The target is a cupin fold metalloprotein of the WbuC family from a Poribacteria bacterium, possibly one domain of the full protein: MKNIESINLEVYVTREKICNISRAEIDFLKGKVNQTERKRIRLCTHKHLEDKLHEMFIVLSKETYIRPHKHVNRIESLHVIEGKARAVFFDEIGNIVQVVPLGDLNSESQFYCRIDEAIYHTILVDSEYFVFHESVEGPFCKSNTIFSSWSPDESDCMSTQEYICNLSRAVHLLK

The starting binder is a minibinder of 63 residues: MSKEERKAIRQMILYILRNELYFLLRIEAKSDNPEDKKKLEAMMRMILRMQAILNQMSKEDEQ

Here is the predicted structure of the unmutated complex.
């Protein structure tokens, strides 16, 4: 793919000053996502960690585990490009406080979500792929992301499978 | 009771409810009996409702 470069298996970047993204880039990333260990890929269109505006296109698969996390001092938003998912929001100790069904503009679900507060959240993917654009305030600071203590670490595969199944069932029962 | 004491009690109860919810989910996943699953589902729905009530009480106390 000549307009995007791989930094590693999960991270791609753009170099052009005028950056354009089409279905071709998205389909390329979808073809790669299941080859990654975490079943996720991001295409960053911002050039430097110091940039005031960070934007990325994120591809997830149905098996992806996103550890519940919150961002301190960073506003973020997402726009759904393709697929279906549920954004799940938690209190400080891991109880579900809100569930937002996500889908593209042609669905009955929400295509946009903005998070103005430090609240634990995750995404449960419902389609084979889930693709969204994410905007986040920069500059990047690793310490501004806090992972929940009540959820499994990404490296514990059996615990993450159990957690995803249990969380999905709990979300279903809220209906 | 003080505002801080009410918050601490609600957080303790929410913590207990979360643990019980996940315990019941594990039992439901292992059960082969449809009637047991139905009873577990009713209990889990009640826990979820109690969590929602407690979270709403916390929002009201923020004023």
């Amino acid at each position: 793919m000549k307009n995007i470069e791989s930094i590693n298996l999960e991270v791609y970047v753009t170099r052009e000053k005028i950056c354009n993204i089409s279905r071709a880039e998205i389909d390329f990333l979808k073809g790669k996502v299941n080859q990654t260990e975490r079943k996720r890929i991001r295409l960053c269109t911002h050039k430097h960690l110091e940039d005031k505006l960070h934007e990325m296109f994120i591809v997830l698969s149905k098996e992806t585990y996103i550890r519940p996390h919150k961002h301190v001092n960073r506003i973020e938003s997402l726009h759904v490009i393709e697929g279906k998912a549920r954004a799940v929001f938690f209190d400080e100790i891991g109880n579900i406080v809100q569930v937002v069904p996500l889908g593209d503009l042609n669905s009955e679900s929400q295509f946009y979500c903005r998070i103005d507060e430090a609240i634990y959240h995750t995404i449960l993917v419902d389609s084979e792929y889930f693709v969204f654009h994410e905007s986040v305030e920069g500059p990047f600071c690793k310490s501004n992301t806090i992972f929940s203590s009540w959820s499994p670490d990404e490296s514990d595969c059996m615990s993450t499978q159990e957690y995803i199944c249990n969380l999905s069932r709990a979300v279903h029962l809220l209906k | 009771m003080s505002k801080e004491e009410r918050k601490a009690i609600r957080q303790m109860i929410l913590y207990i409810l979360r643990n019980e919810l996940y315990f019941l989910l594990r039992i439901e996943a292992k059960s082969d009996n449809p009637e047991d699953k139905k009873k577990l589902e009713a209990m889990m729905r009640m826990i979820l409702r109690m969590q929602a009530i407690l979270n709403q009480m916390s929002k009201e106390d923020e004023q």

The site on the target has two parts. One is helical and includes E162, Y163, N166, L167, R169, A170, L173 and L174. The other is a loop containing D91, I93, G94, N95 and I96, which leads into a strand at V97. The target's loop residues W150 and K175 lie nearby. All the structures and outcomes described here come from computational prediction, and none was measured in an experiment.

The binder meets this site with two helices. From its first helix, L14 and R18 engage the target's loop, while Y22, L25, R26 and E28 face the helical part. From its second, E41, M44, R45 and L48 gather around the target's L173, and Q51 and N55 reach the target's N95 and V97. Each trial alters the running best, which at first is the starting design, and is judged against it.

The first trial combines L25F, R26I and N55F, and ranks far worse. In the starting design, the binder's L25 rests against the target's N166 and R169, R26 forms a salt bridge with the target's E162, and N55 lies against the target's V97. The variant has no reliable predicted pose, so its contacts cannot be read. Adding two bulky rings and removing a charge could disturb the fit in several ways, and no single substitution can be blamed.

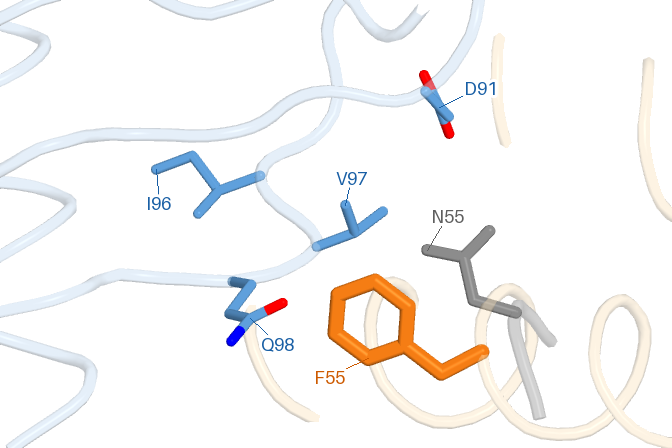
N55F beside the target's D91, I96, V97 and Q98, with the variant laid onto the earlier pose, the old side chain in gray, the new one in orange and the target's residues in blue. Dashes in these pictures mark polar contacts in a single prediction; a bond that most other predictions lack is treated as absent in the text.

Trial 2 makes the substitution Y22M, which ranks about the same. The tyrosine, in the binder's first helix, lies against the target's Y163 and N166, whereas the more flexible methionine finds no consistent partner. The binder's L14 also stops packing against the target's N95. These losses cost surprisingly little, which suggests that the pose does not depend on the tyrosine. The starting design remains the running best.

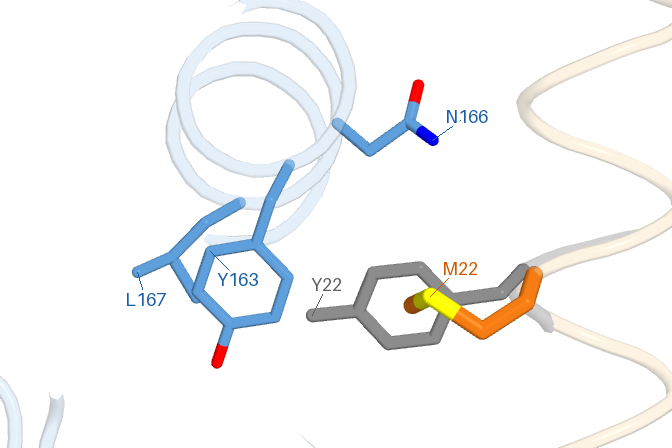
Y22M with the target's Y163, N166 and L167.

In trial 3, L14S, R26K and R45W together are expected to reduce affinity sharply. Before the change, the binder's L14 has a backbone hydrogen bond with the target's N95 and packs against it, R26 pairs with the target's E162, and R45 lies along the target's L173 and hydrogen-bonds to its backbone. Afterward, the binder cannot be placed with confidence. Lysine keeps the positive charge, but serine gives up most of leucine's nonpolar surface, and tryptophan lacks arginine's flexible reach. Their separate effects are unknown.

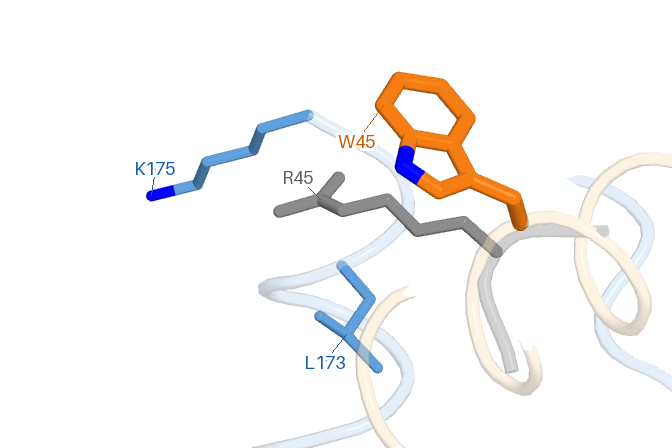
R45W near the target's L173 and K175, with the variant laid onto the earlier pose.

Trial 4 tests L14V alone, and it ranks far worse. The leucine's contacts with the target's N95 give way to a prediction with no dependable pose. Valine is also hydrophobic, but it is shorter and branches at the beta carbon, next to the backbone, which makes it less comfortable in a helix. A plausible reading is that leucine's shape matters here, either for meeting the loop or for supporting the binder's first helix.

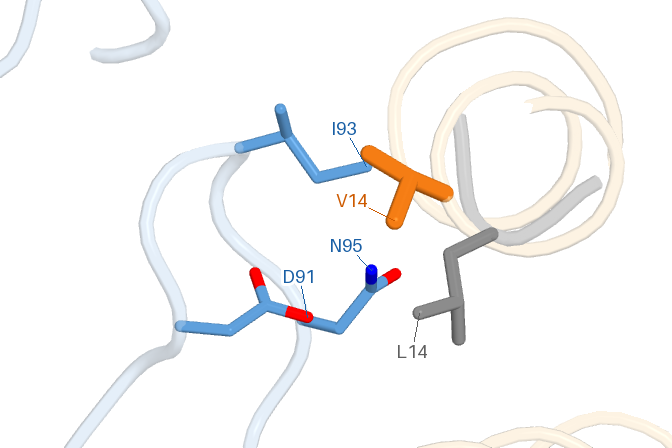
L14V near the target's D91, I93 and N95, with the variant laid onto the earlier pose.

R18W, in trial 5, is expected to hurt a great deal. The binder's arginine donates a hydrogen bond to the backbone of the target's I93 and lies over G94, and with tryptophan the pose becomes uncertain. Glycine has no side chain, so this stretch of the target offers mostly exposed backbone. A large, rigid double ring may be unable to settle against it while satisfying its polar groups.

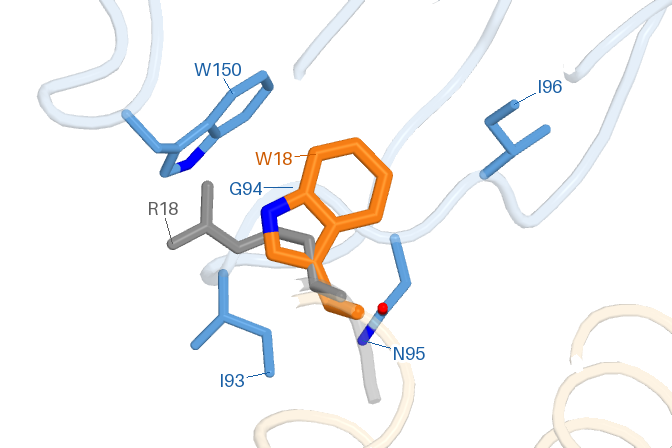
R18W with the target's I93, G94, N95, I96 and W150.

Trial 6 introduces Y15F, and the design ranks better. This position in the binder's first helix only grazes the target's I93, whether it holds tyrosine or phenylalanine. Removing the hydroxyl leaves a less polar ring beside a nonpolar side chain, which is chemically reasonable, but the contacts do not explain the gain. Y15F is carried forward in the new running best.

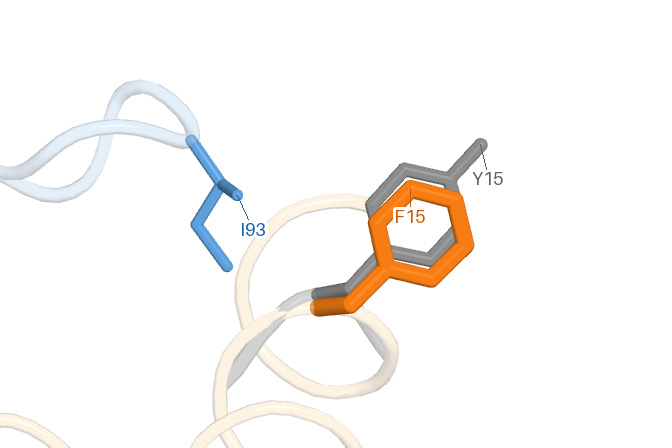
Y15F beside the target's I93.

Trial 7 brings together Q11E, R18H and E41L, and ranks worse. The binder adopts a different pose. Its Q11 had brushed the target's I93, but E11 has no stable contact. Where R18 had engaged the target's I93, G94 and N95, H18 only just reaches the target's E162, in the other part of the site. L41 packs against the target's L173 and L174, but cannot make the glutamate's salt bridge with R169. Losing that charge pair may help the binder shift, although the three substitutions cannot be separated here.

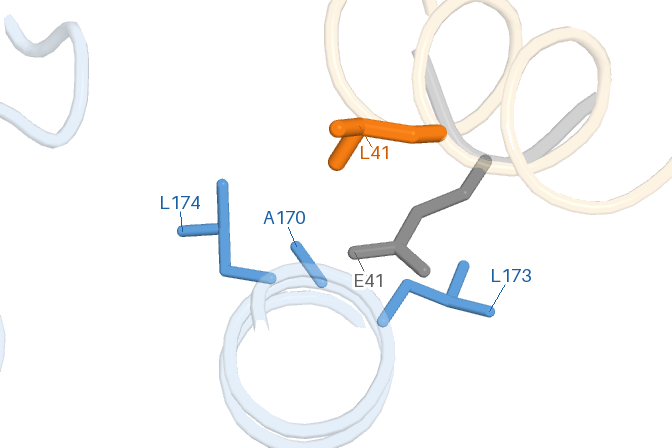
E41L with the target's A170, L173 and L174, with the old binder laid onto the new pose.

In trial 8, N55Q is expected to enhance affinity. In the running best, this asparagine in the binder's second helix makes only glancing contact with the target's D91, I96 and V97. Glutamine hydrogen-bonds to the backbone of I96 and packs against V97. The two residues carry the same amide group, so the likely advantage is the extra methylene, which lets that group reach a partner. The substitution joins Y15F in the running best.

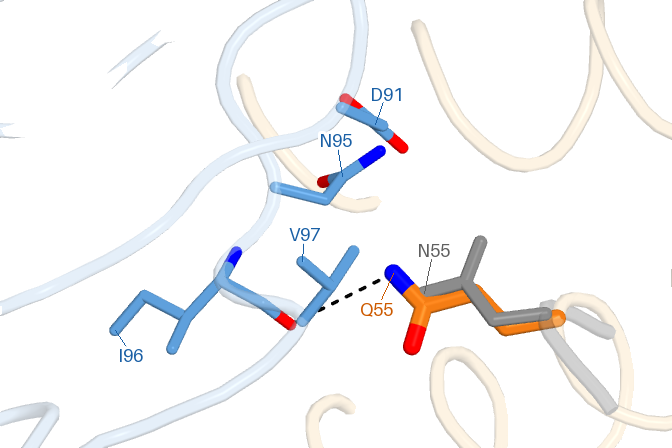
N55Q with the target's D91, N95, I96 and V97.

The combination in trial 9 is L14I, R26I and L48V, which ranks far worse. In the running best, the binder's L14 has its backbone hydrogen bond with the target's N95, R26 rests on the target's E162, and L48 packs against the target's L173 and L174. The variant yields no trustworthy pose. All three new residues are beta-branched and sit in helices, and valine also shortens the reach toward the target's leucines. Any of these could contribute.

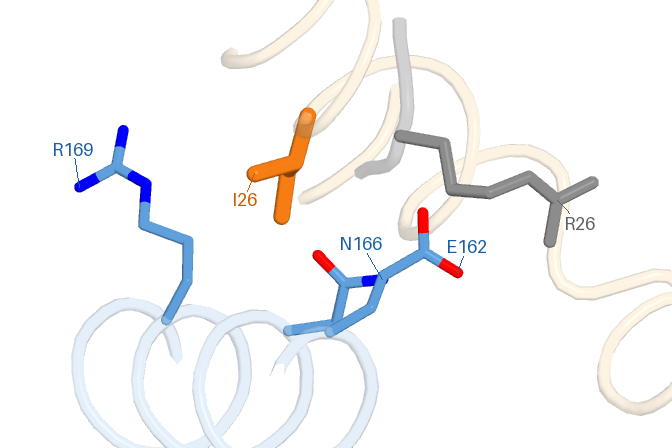
R26I near the target's E162, N166 and R169, with the variant laid onto the earlier pose.

Trial 10 applies L14I, R18H and Q55Y, and is expected to hurt badly. All three positions face the target's loop, where the binder's L14 hydrogen-bonds with N95, R18 with the backbone of I93, and Q55 with the backbone of I96. Again no convincing pose emerges. Tyrosine probably cannot copy the glutamine's geometry, and isoleucine shares the branching of the valine tried at position 14, but this trial isolates neither effect.

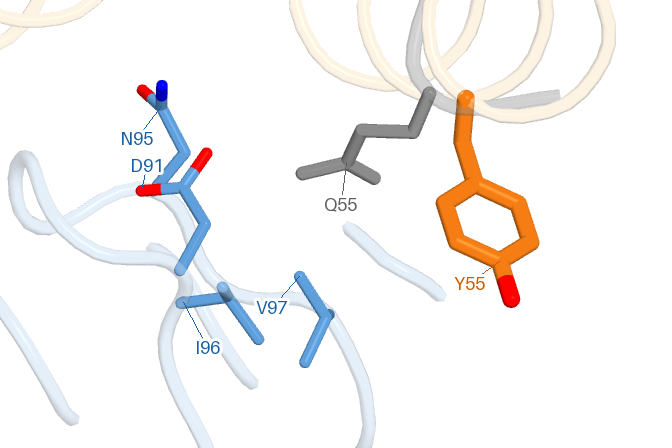
Q55Y near the target's D91, N95, I96 and V97, with the variant laid onto the earlier pose.

With R18F, trial 11 ranks far worse. The arginine packs along the target's I93, G94 and N95 and hydrogen-bonds to the I93 backbone, while phenylalanine keeps only the contact with G94. The binder's L14 also loses its backbone hydrogen bond with the target's N95. A salt bridge appears between the binder's R26 and the target's E162, but evidently does not compensate. The phenylalanine side chain cannot hydrogen-bond, which probably leaves it poorly matched to this loop.

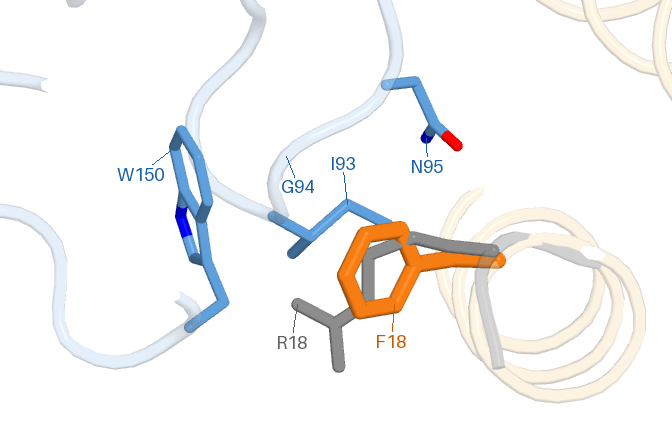
R18F with the target's I93, G94, N95 and W150.

Trial 12 takes R18H by itself, and it is expected to enhance affinity. The arginine's hydrogen bond to the backbone of the target's I93 is replaced by hydrogen bonds from histidine to the G94 backbone and to N95. The ring packs against I93 and G94, and the binder's F15 now settles against I93 as well. Histidine seems to offer compactness together with polar nitrogens, a combination that neither tryptophan nor phenylalanine provides. R18H is kept in the running best. It was also present in trials 7 and 10, which shows how a useful substitution can be hidden by its companions.

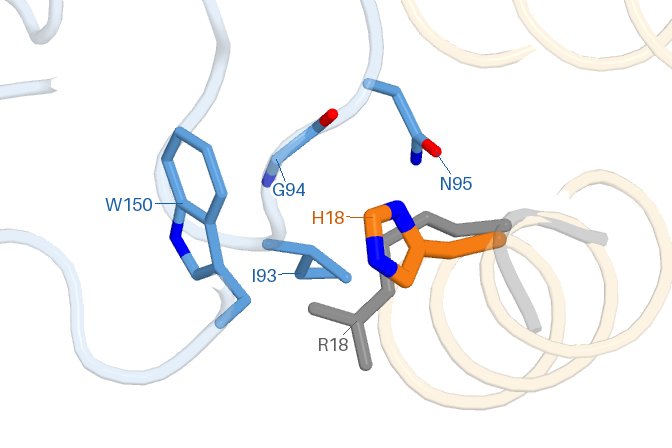
R18H with the target's I93, G94, N95 and W150.

Trial 13 makes the substitution E28M, and the design ranks far worse. The glutamate, in the binder's first helix, forms a salt bridge with the target's R169. Methionine is of similar length but uncharged, and with it the prediction finds no secure placement for the binder. This suggests that the charge pair helps to hold the binder on the helical part of the site.

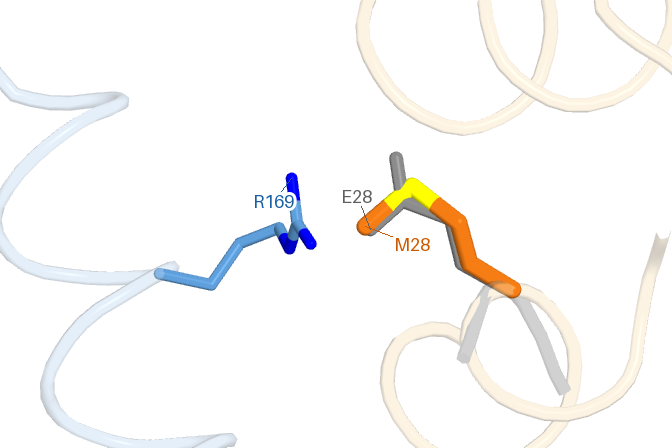
E28M with the target's R169.

F15R, in trial 14, leaves the ranking essentially unchanged. Arginine packs against the target's I93 as phenylalanine does, presumably using the nonpolar stretch of its side chain. The binder's H18 loses its hydrogen bond to the backbone of the target's G94, at no clear overall cost. Position 15 apparently does not need a ring, but with nothing gained, the running best keeps F15.

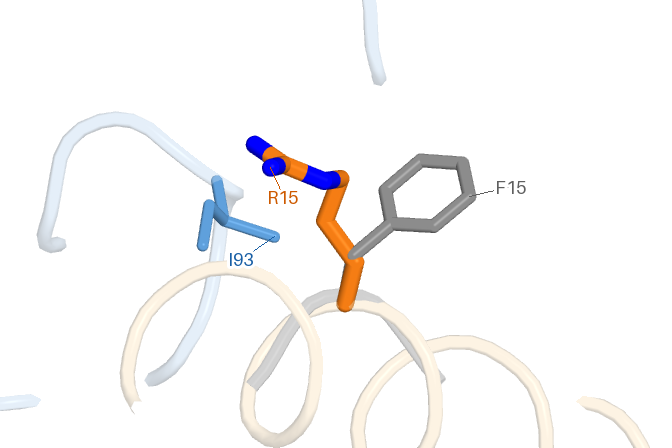
F15R beside the target's I93.

In trial 15, E28Y is expected to reduce affinity. Tyrosine packs against the target's R169 in place of the glutamate's salt bridge, and the binder's H18 loses its hydrogen bond to the target's G94 backbone. Aromatic rings can lie favorably against arginine, which may be why the penalty is milder than with methionine. Still, both neutral replacements fall short of glutamate, pointing to a preference for negative charge.

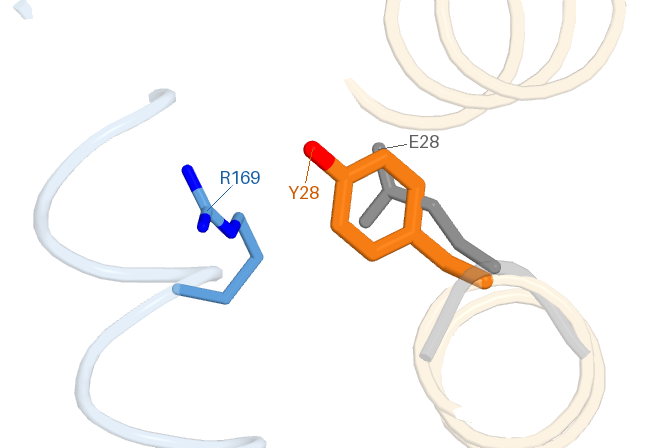
E28Y with the target's R169.

Trial 16 combines Y22W, M43G and Q51V, and ranks better. Tryptophan keeps the tyrosine's contacts with the target's Y163 and N166 and extends to L167. The binder's position 43 has no lasting contact with the target as either methionine or glycine. V51 still packs against the target's N95 but gives up the glutamine's hydrogen bond to it, and the binder's H18 loses its hydrogen bond to N95 too. The broader nonpolar contact of W22 is an attractive explanation, but none of these substitutions is tested alone, so the credit belongs to the set. All three enter the running best.

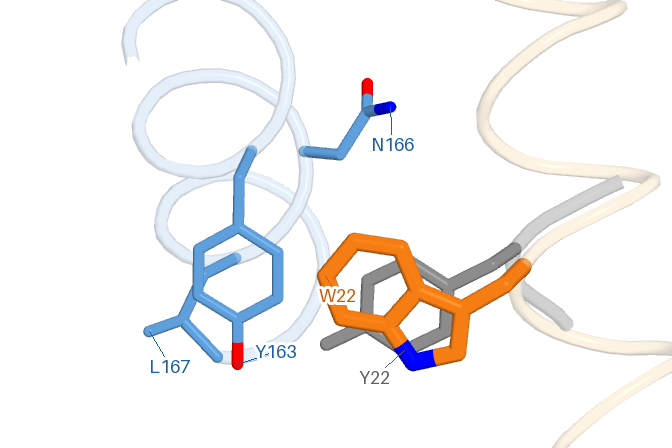
Y22W with the target's Y163, N166 and L167.

Trial 17 returns to F15R on this updated design, and it is expected neither to help nor to hurt. Arginine again takes over the phenylalanine's packing against the target's I93, this time with no contact lost elsewhere. The matching outcome in two backgrounds supports the idea that either side chain can serve here. F15 stays.

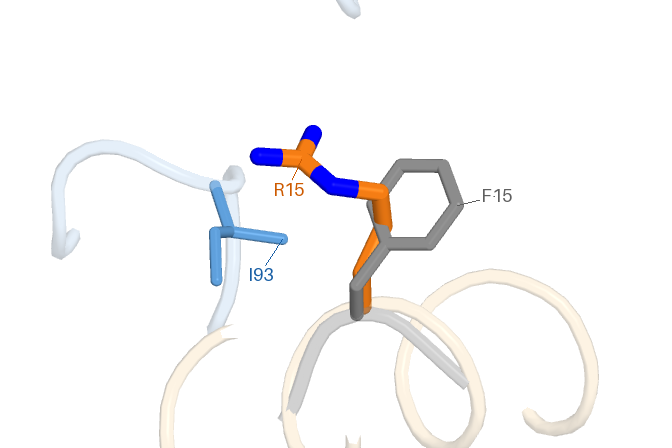
F15R with the target's I93.

The best design overall is the one from trial 16, which carries Y15F, R18H, Y22W, M43G, Q51V and N55Q. It ranks far better than the starting design, and its interface is predicted with confidence.

Its sequence is: MSKEERKAIRQMILFILHNELWFLLRIEAKSDNPEDKKKLEAGMRMILRMVAILQQMSKEDEQ

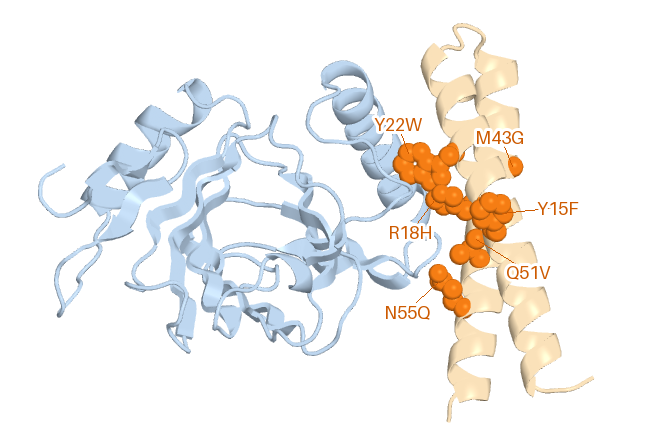
The whole final complex, with the target in pale blue, the binder in pale orange and the side chains that differ from the start shown as orange spheres.

Against the target's loop and strand, the predictions favor well-fitted side chains that can hydrogen-bond to exposed backbone. Histidine at binder position 18 meets the target's G94, and glutamine at 55 reaches the I96 backbone and D91 while packing against V97. Leucine is preferred at 14, beside the target's N95, and every variant that replaces it fares much worse, although only valine is tested alone. Position 15 accepts phenylalanine or arginine against the target's I93, and valine at 51 is compatible with packing on N95.

Against the helical part, the predictions favor negative charge beside the target's R169, most clearly from the binder's E28, with E41 also forming a salt bridge. Tryptophan at 22 covers the target's Y163, N166 and L167, though its individual benefit is unproven. The binder's L25 rests on the target's N166 and R169, its R26 rests on E162, and its M44, R45 and L48 gather around L173. These are sensible to retain, though none is varied alone. The clearest things to avoid, according to the predictions, are tryptophan or phenylalanine at 18, valine at 14, and a neutral side chain in place of the glutamate at 28.